The binder covered a mostly nonpolar surface, formed by several short helices and their connecting loops and edged with charged side chains. This surface belonged to a cytochrome b5 heme-binding domain-containing protein from Galdieria. No binding was measured; every structure and outcome described here was computed.

Target sequence: MSPPLPGYSLQEVKKHCSSNDAWIVVQGRVYDVTPFLDDHPGGEDVIIRVSGGDATEDFDGVGHSSLAWSMLESYLIGFLNTATP

Starting binder, a 65-residue minibinder: MSAREKAIGFGLLAKILLMRIAREPGKEEKAFRAIAAIDRITENPELSPEEIVRRILRAVREVLQ

Backbone model:
Amino acid sequence: MSPPLPGYSLQEVKKHCSSNDAWIVVQGRVYDVTPFLDDHPGGEDVIIRVSGGDATEDFDGVGHSSLAWSMLESYLIGFLNTATP
Amino acid sequence: MSAREKAIGFGLLAKILLMRIAREPGKEEKAFRAIAAIDRITENPELSPEEIVRRILRAVREVLQ
């Protein structure tokens, strides 16, 4: 059995809201989406504005393809804790 | 991970942002049009990763203006 991925609080996720260190939460899963910028000038604002929080409602609202989910799965780094210890 | 895959992921992030913007007064129609445009951009196999990102950024910028 592989080691379990860690749990993170939203307070920890909130720290990761820069173009060089960007996380989002979708449906309780924490993703490192930093690589999606891939040094594209002008994309920093998009990543900064979308990162550092729970994007579940927005993700659910845009509809999602199996390809978009496949891209996210490669960058799963953990799960959102349901409560503060 | 390929440059195309990263560009498609960037498109997902842009759509998430646009859905958030769609809640602002006067932005809903523009935001939904941009989301649909991004879907067409990322689904087009003839576009390079660089062109995918460039077109996505243009679509977002038009909504933010």

The binder's first helix lay across the target, with Phe10, Leu12, Leu13, Ile16 and Leu17 against nonpolar side chains. Its Lys6 formed a salt bridge with the target's Asp38, and its Arg20 and Arg23 did so with the target's Asp58. The third helix rested on the target's stretch from His40 to Gly43.

In each round, a script made replacements in the reference, meaning the best binder so far, and the variant was compared with it.

## Round 1: A14I/L64Y

On this prediction, A14I/L64Y would make binding much weaker, so the starting design remained the reference. In the first helix, Ile14 pressed on the target's Val46, which alanine had only grazed. In the third, Tyr64 hydrogen-bonded to the target's Arg49, where leucine had made little contact. However, the binder's Lys6 lost its salt bridge to the target's Asp38. The added bulk may have shifted the binder, though neither replacement was tested alone.

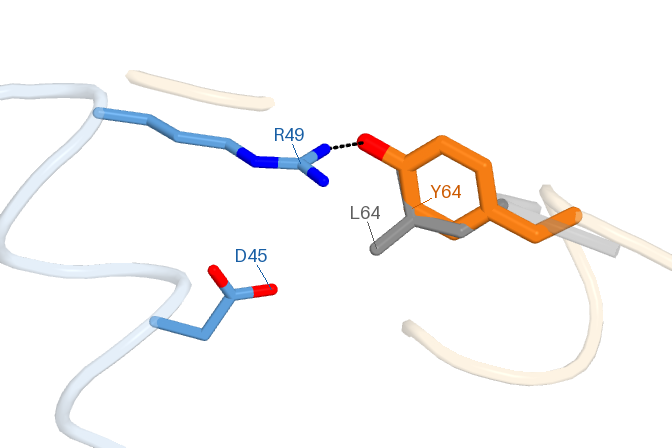
L64Y beside the target's Asp45 and Arg49, with the old side chain gray, the new one orange and target residues blue. These views use one predicted model apiece and draw its polar contacts as dashes; the text follows the consensus of the predictions, so the two can differ.

## Round 2: M1L/L57K

M1L/L57K weakened predicted affinity and was set aside. At the binder's N-terminus, leucine lay against the target's Tyr75 just as methionine had. In the third helix, Leu57 had covered the target's Gly42 and Gly43; lysine hydrogen-bonded to the backbone of neighboring Pro41 but left Gly43. Glycines expose a flat stretch of backbone, which a nonpolar side chain may cover better than a flexible, charged one.

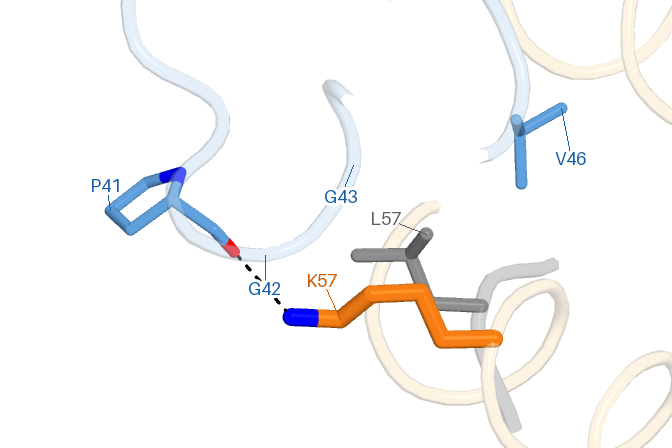
L57K with the target's Pro41, Gly42, Gly43 and Val46.

## Round 3: L17F/E50Y

The L17F/E50Y variant was modelled to bind worse and was dropped. Leu17, in the first helix, had touched the target's Val46 and Arg49; phenylalanine kept Arg49 but traded Val46 for Val50. In the binder's third helix, Tyr50 reached the target's His40, where glutamate had made no lasting contact. The binder's Leu12 also lost the target's Ala68, so the rings may have disturbed the fit.

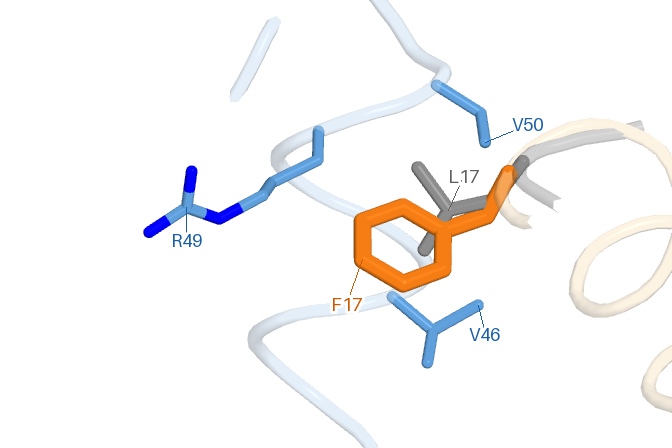
L17F with the target's Val46, Arg49 and Val50.

## Round 4: M1Q

By this prediction, M1Q would make binding stronger, and the variant became the reference. Glutamine kept methionine's contact with the target's Tyr75 and added a hydrogen bond to the target's Ser74. It is similar to methionine in length but ends in a polar amide, which probably suited this edge of the interface. The binder's Ile16 also gained the target's Ala55.

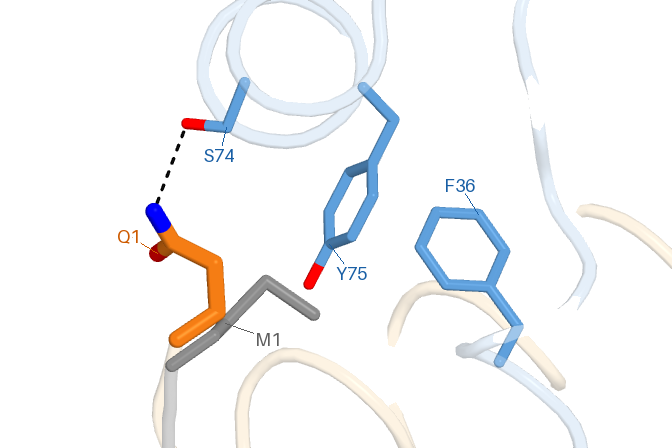
M1Q near the target's Phe36, Ser74 and Tyr75.

## Round 5: L13M/L17K

L13M/L17K lowered computed affinity and was not kept. Leu13 had sat among the target's Val33, Phe36, Ile47 and Val50; methionine left Ile47 and extended to Ile24 and Leu37. Lys17 hydrogen-bonded to the backbone of the target's Val46, but brought a charge among nonpolar side chains, which may have been costly. The binder's Lys6 also lost its salt bridge, and its Phe10 slipped off the target's Phe36.

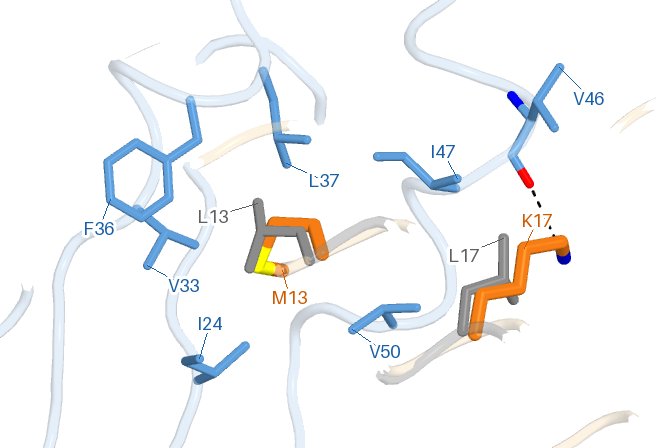
L13M/L17K among the target's Ile24, Val33, Phe36, Leu37, Val46, Ile47 and Val50.

## Round 6: K6Y/R23Y

The K6Y/R23Y variant was predicted to bind far worse and was discarded. Near the start of the first helix, Tyr6 hydrogen-bonded to the backbone of the target's Pro35 and Phe36, but gave up lysine's salt bridge to Asp38. At the other end, Tyr23 only brushed the target's Asp58, arginine's former partner. Neutral rings apparently could not make up for charge pairing along this acidic rim.

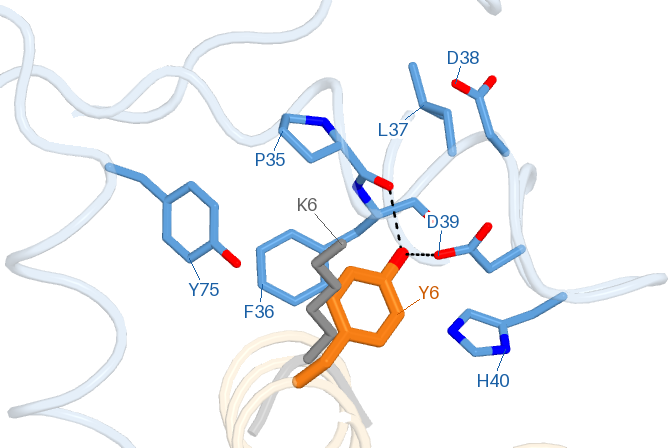
K6Y beside the target's Pro35 through His40 and Tyr75.

## Round 7: K15R

On this prediction, K15R would leave binding about the same, so the reference stood. Arginine kept this first-helix position against the target's Val62 and added hydrogen bonds to the backbone of Val62 and Gly63, while the binder's Gln1 lost the target's Tyr75. New hydrogen bonds can be worth little when they merely replace bonds to water.

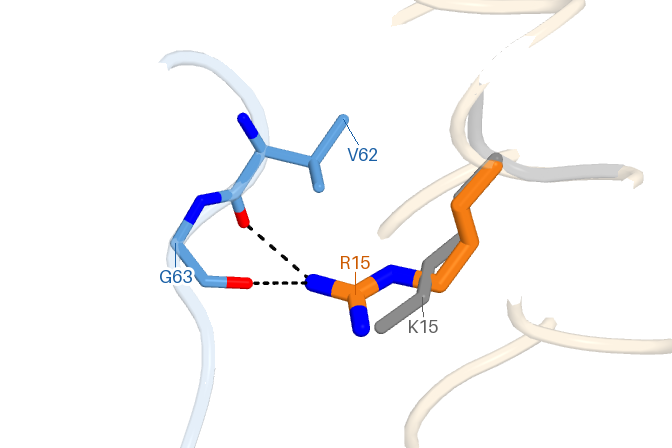
K15R with the target's Val62 and Gly63.

## Round 8: L13A/L57I

L13A/L57I improved predicted affinity, and both replacements entered the reference. Ala13 only skimmed the nonpolar patch that leucine had occupied, while Ile57 still covered the target's Gly42 and Gly43. The binder's Phe10, Leu12 and Val60 gained the target's Ile47, Met71 and Val46, respectively, although its Ile8 and Ile16 lost Leu67 and Ala55. A smaller residue at 13 may have let the helices settle differently, but the credit belonged to the pair.

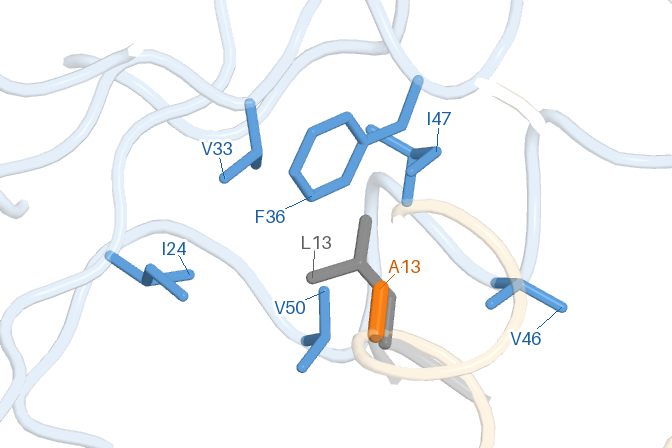
L13A facing the target's Ile24, Val33, Phe36, Val46, Ile47 and Val50.

## Round 9: V60L

The V60L variant was expected to bind much worse and was dropped. Leucine, like valine, touched the target's Val46 from the third helix. Yet the binder's Leu12 and Leu17 lost the target's Met71 and Val50, while its Ile16 regained Ala55. The longer side chain may have acted as a wedge, though these modest shifts did not fully explain so large an effect.

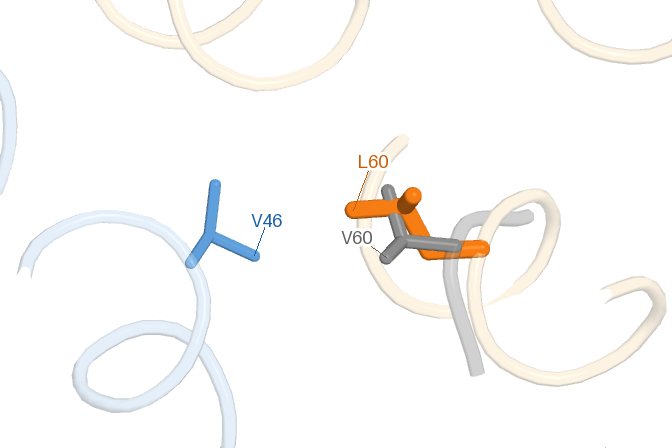
V60L against the target's Val46.

## Round 10: A13S/A14N/R20A/I35F

By this prediction, A13S/A14N/R20A/I35F would make binding far weaker, and it was rejected. The variant could not be placed reliably on the target, so its contacts were unknown. Arg20 had bridged to the target's Asp58 and hydrogen-bonded to the backbone of Arg49; alanine's methyl group can do neither. Ser13 and Asn14 also introduced polarity beside the target's Val46, and Phe35 added bulk to the second helix. Any of these could have contributed.

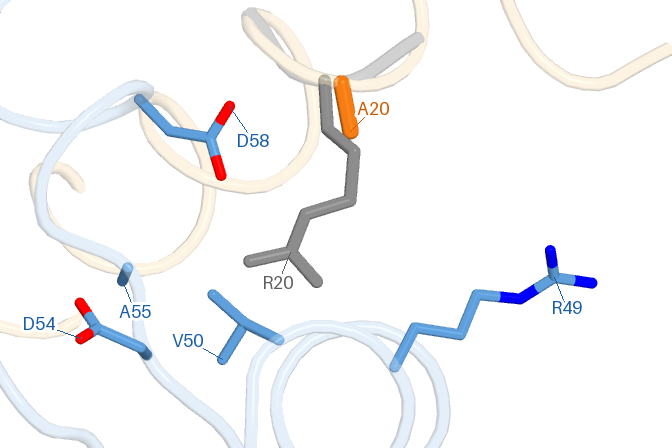
R20A, with the variant laid onto the earlier design's pose, near the target's Arg49, Val50, Asp54, Ala55 and Asp58.

## Round 11: A36E

A36E left computed affinity essentially as it was and was not carried forward. Neither alanine nor glutamate at this position in the binder's second helix made lasting contact with the target, which probably explained why the added charge mattered so little.

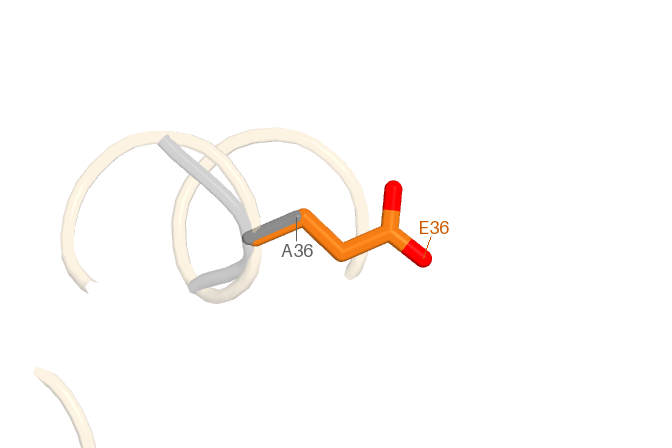
A36E, with no target residue close enough to be drawn.

## Round 12: A14L/I35L

The A14L/I35L variant was modelled to bind far worse and was dropped. The binder's Ala14 and Ile35 had only grazed the target's Val46 and Val62, respectively, and the variant had no dependable pose. As in rounds 1 and 10, enlarging position 14 accompanied a large loss. Space there may have been tight, although other replacements were always present.

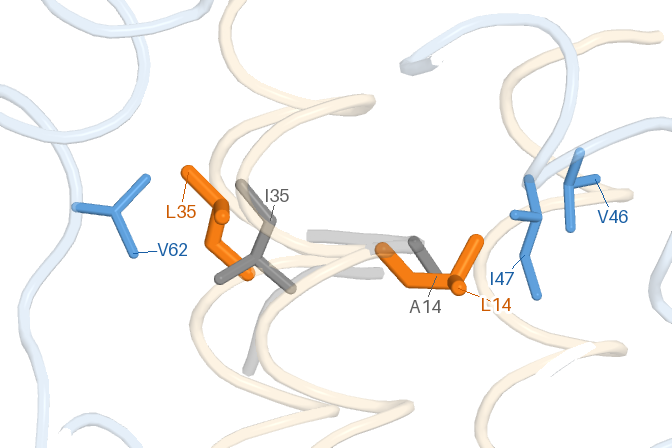
A14L/I35L with the target's Val46, Ile47 and Val62.

## Round 13: Q1Y/F10Y/K15I/R23I

On this prediction, Q1Y/F10Y/K15I/R23I would weaken binding greatly, so the reference stayed. No trustworthy arrangement emerged. Phe10 had nestled among the target's Phe36, Leu37, Gly43, Val46 and Ile47, where tyrosine's hydroxyl might have lacked a partner. Ile23 could not keep the salt bridge to the target's Asp58, and Tyr1 and Ile15 altered the side chains facing its Tyr75 and Val62. These effects could not be separated.

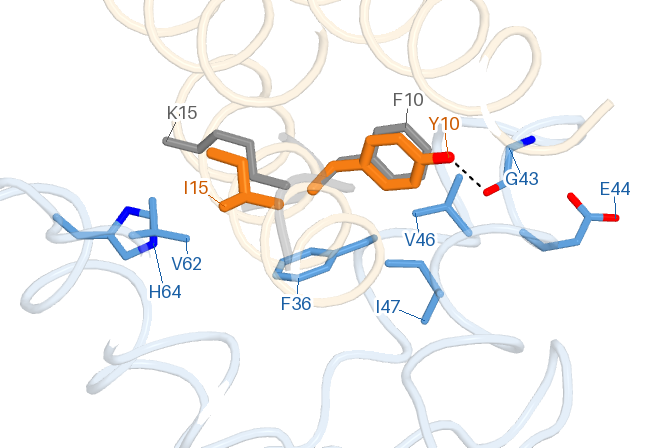
F10Y/K15I with the target's Phe36, Gly43, Glu44, Val46, Ile47, Val62 and His64.

## Round 14: M19L

M19L sharply reduced predicted affinity and was set aside. Met19, late in the first helix, had lain across the target's Asp58, Gly61 and Val62. With this replacement alone, the binder's placement became uncertain. Methionine's slender, flexible chain may have followed that surface in a way that shorter, branched leucine could not.

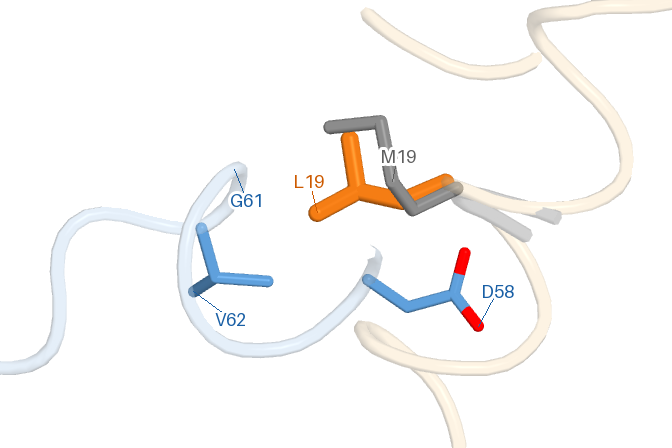
M19L beside the target's Asp58, Gly61 and Val62.

## Round 15: Q1L/E5A/F10Q/A13K

The Q1L/E5A/F10Q/A13K variant was predicted to bind much worse and was discarded. It too lacked a reliable pose. Gln10 and Lys13 put an amide and a charge at positions that had faced the target's Phe36 and Ile47, and burying such groups is usually expensive. Leu1 also removed the amide beside the target's Tyr75, while Ala5 replaced a glutamate that had hardly reached its Met71.

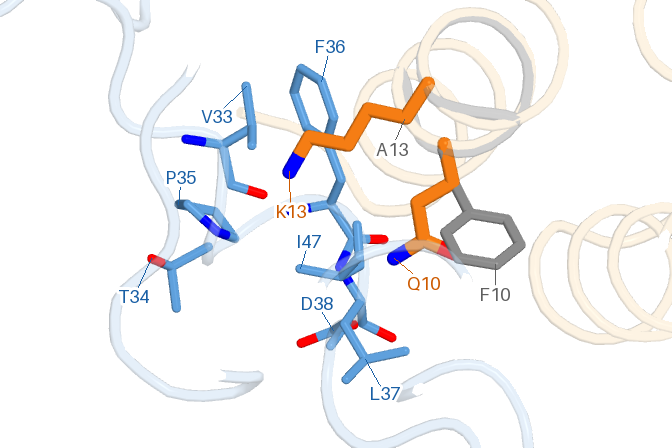
F10Q/A13K, with the variant laid onto the earlier design's pose, near the target's Val33 through Asp38 and Ile47.

## Round 16: K6R/L12A/R20G/E50A

By this prediction, K6R/L12A/R20G/E50A would make binding far weaker, and it was rejected. Again the binder could not be positioned with confidence. Arg6 preserved the charge near the target's Pro35, but Ala12 shortened a side chain that had touched the target's Phe59, Met71 and Leu72. Gly20 removed the salt bridge to the target's Asp58 and may have loosened the helix, while Ala50 trimmed a contact with its His40. The losses plausibly added up.

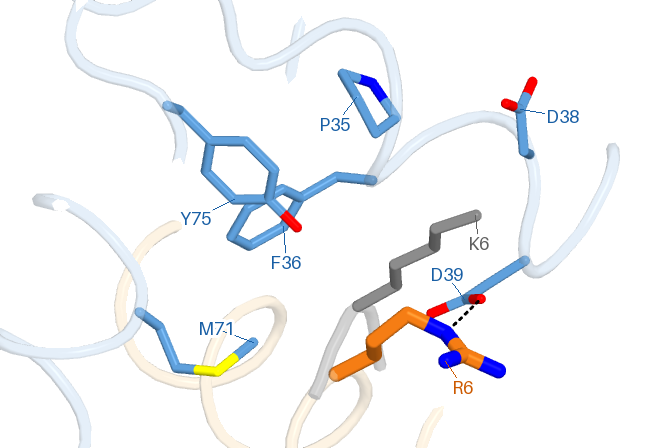
K6R near the target's Pro35, Phe36, Asp38, Asp39, Met71 and Tyr75.

## Round 17: E28R/K30R/I56T/L64E

E28R/K30R/I56T/L64E raised computed affinity, and all of its replacements entered the reference. Binder positions 28, 30 and 56 made no lasting target contact before or after. Leu64 had rested on the target's Arg49; glutamate formed a salt bridge with it, despite the like charge of nearby Asp45. The binder's Arg20 gained contact and a backbone hydrogen bond with the target's Val50, while its Leu12 lost Met71. The salt bridge was a plausible contributor, but L64E was never tested alone.

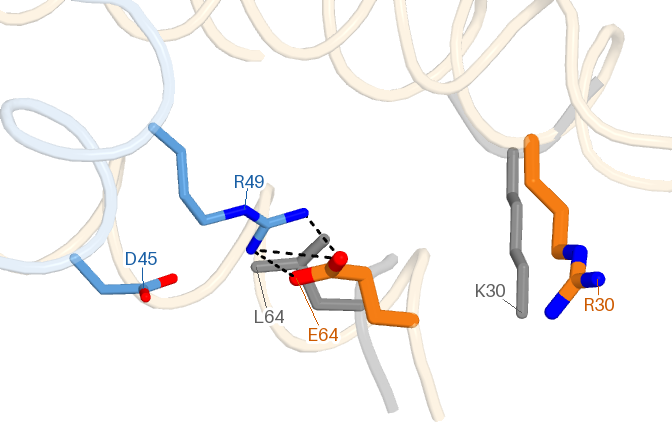
L64E/K30R, shown with the target's Asp45 and Arg49.

## Round 18: L17R

The L17R variant was expected to bind far worse and was dropped. Arginine lost leucine's contact with the target's Val46 and placed a positive charge next to the target's Arg49. The binder's Arg20 also lost its hold on the target's Val50. Repulsion and poorer nonpolar fit were likely causes, consistent with the losses that accompanied lysine and phenylalanine here.

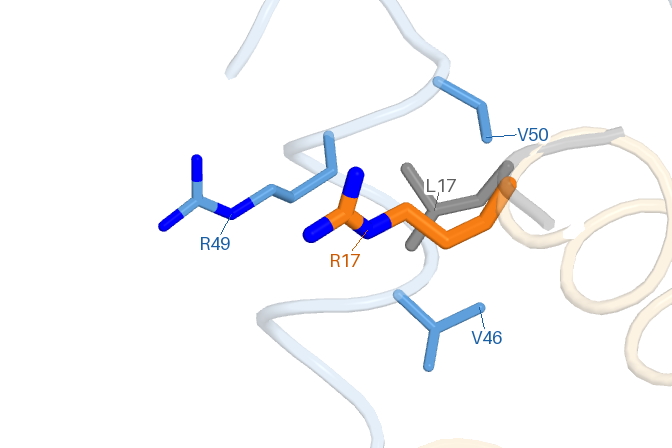
L17R with the target's Val46, Arg49 and Val50.

## Round 19: K6M/K15Y/R23N/V53Q

On this prediction, K6M/K15Y/R23N/V53Q would make binding much weaker, so the reference was retained. Tyr15 stayed against the target's Val62, and Gln53 added a hydrogen bond to its His40. But Met6 gave up the salt bridge to the target's Asp38, and Asn23 lost those to its Glu57 and Asp58. The binder's Phe10 also left the target's Phe36 and Leu37. As in round 6, neutralizing both ends of the helix may have been the main cost.

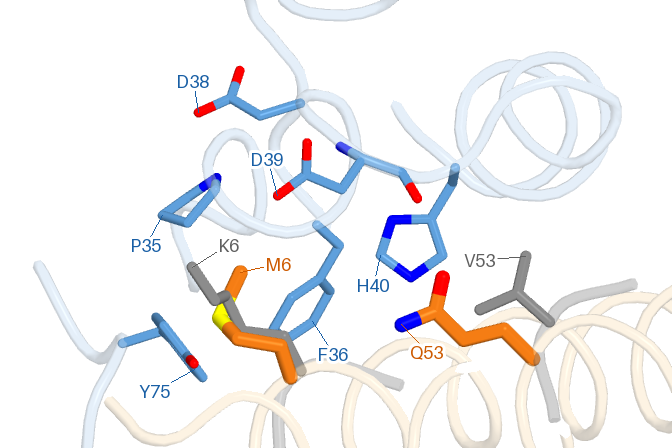
K6M/V53Q with the target's Pro35, Phe36, Asp38, Asp39, His40 and Tyr75.

## The resulting design

The best design came from round 17 and carried M1Q/L13A/E28R/K30R/I56T/L57I/L64E. It was predicted to bind far better than the start, with a confidently modelled interface.

Final sequence: QSAREKAIGFGLAAKILLMRIAREPGKRERAFRAIAAIDRITENPELSPEEIVRRTIRAVREVEQ

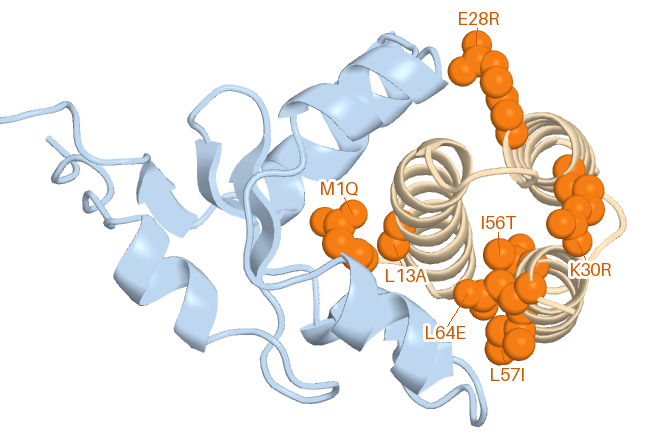
The whole final complex, with the target pale blue, the binder pale orange and side chains that differ from the start as orange spheres.

## What the target wants

The predictions favored a closely fitted nonpolar center. The binder's Phe10 met the target's Phe36, Leu37, Val46 and Ile47; its Leu12 met Phe59 and Leu72; and its Ile16 met Val50 and Phe59. Single replacements gave the clearest support to Leu17 beside the target's Val46 and Arg49, flexible Met19 over its Gly61 and Val62, and compact Val60 against its Val46. Grouped replacements suggested alanine at binder positions 13 and 14, and isoleucine at 57 over the target's glycines.

Around that center, the predictions favored complementary polar groups: Gln1 for the target's Ser74, Lys6 for its Asp38, Arg20 for its Asp58, Arg23 for its Glu57 and Asp58, and Glu64 for its Arg49. Of these, only Gln1 was tested alone. Binder position 15 accepted lysine or arginine.

The modelled results argued against extra bulk at 14 or 60, leucine at 19, positive charge at 17, polar groups in the nonpolar center, and removing the basic residues along the acidic rim. New hydrogen bonds seldom brought a predicted gain when existing packing or salt bridges were lost in exchange.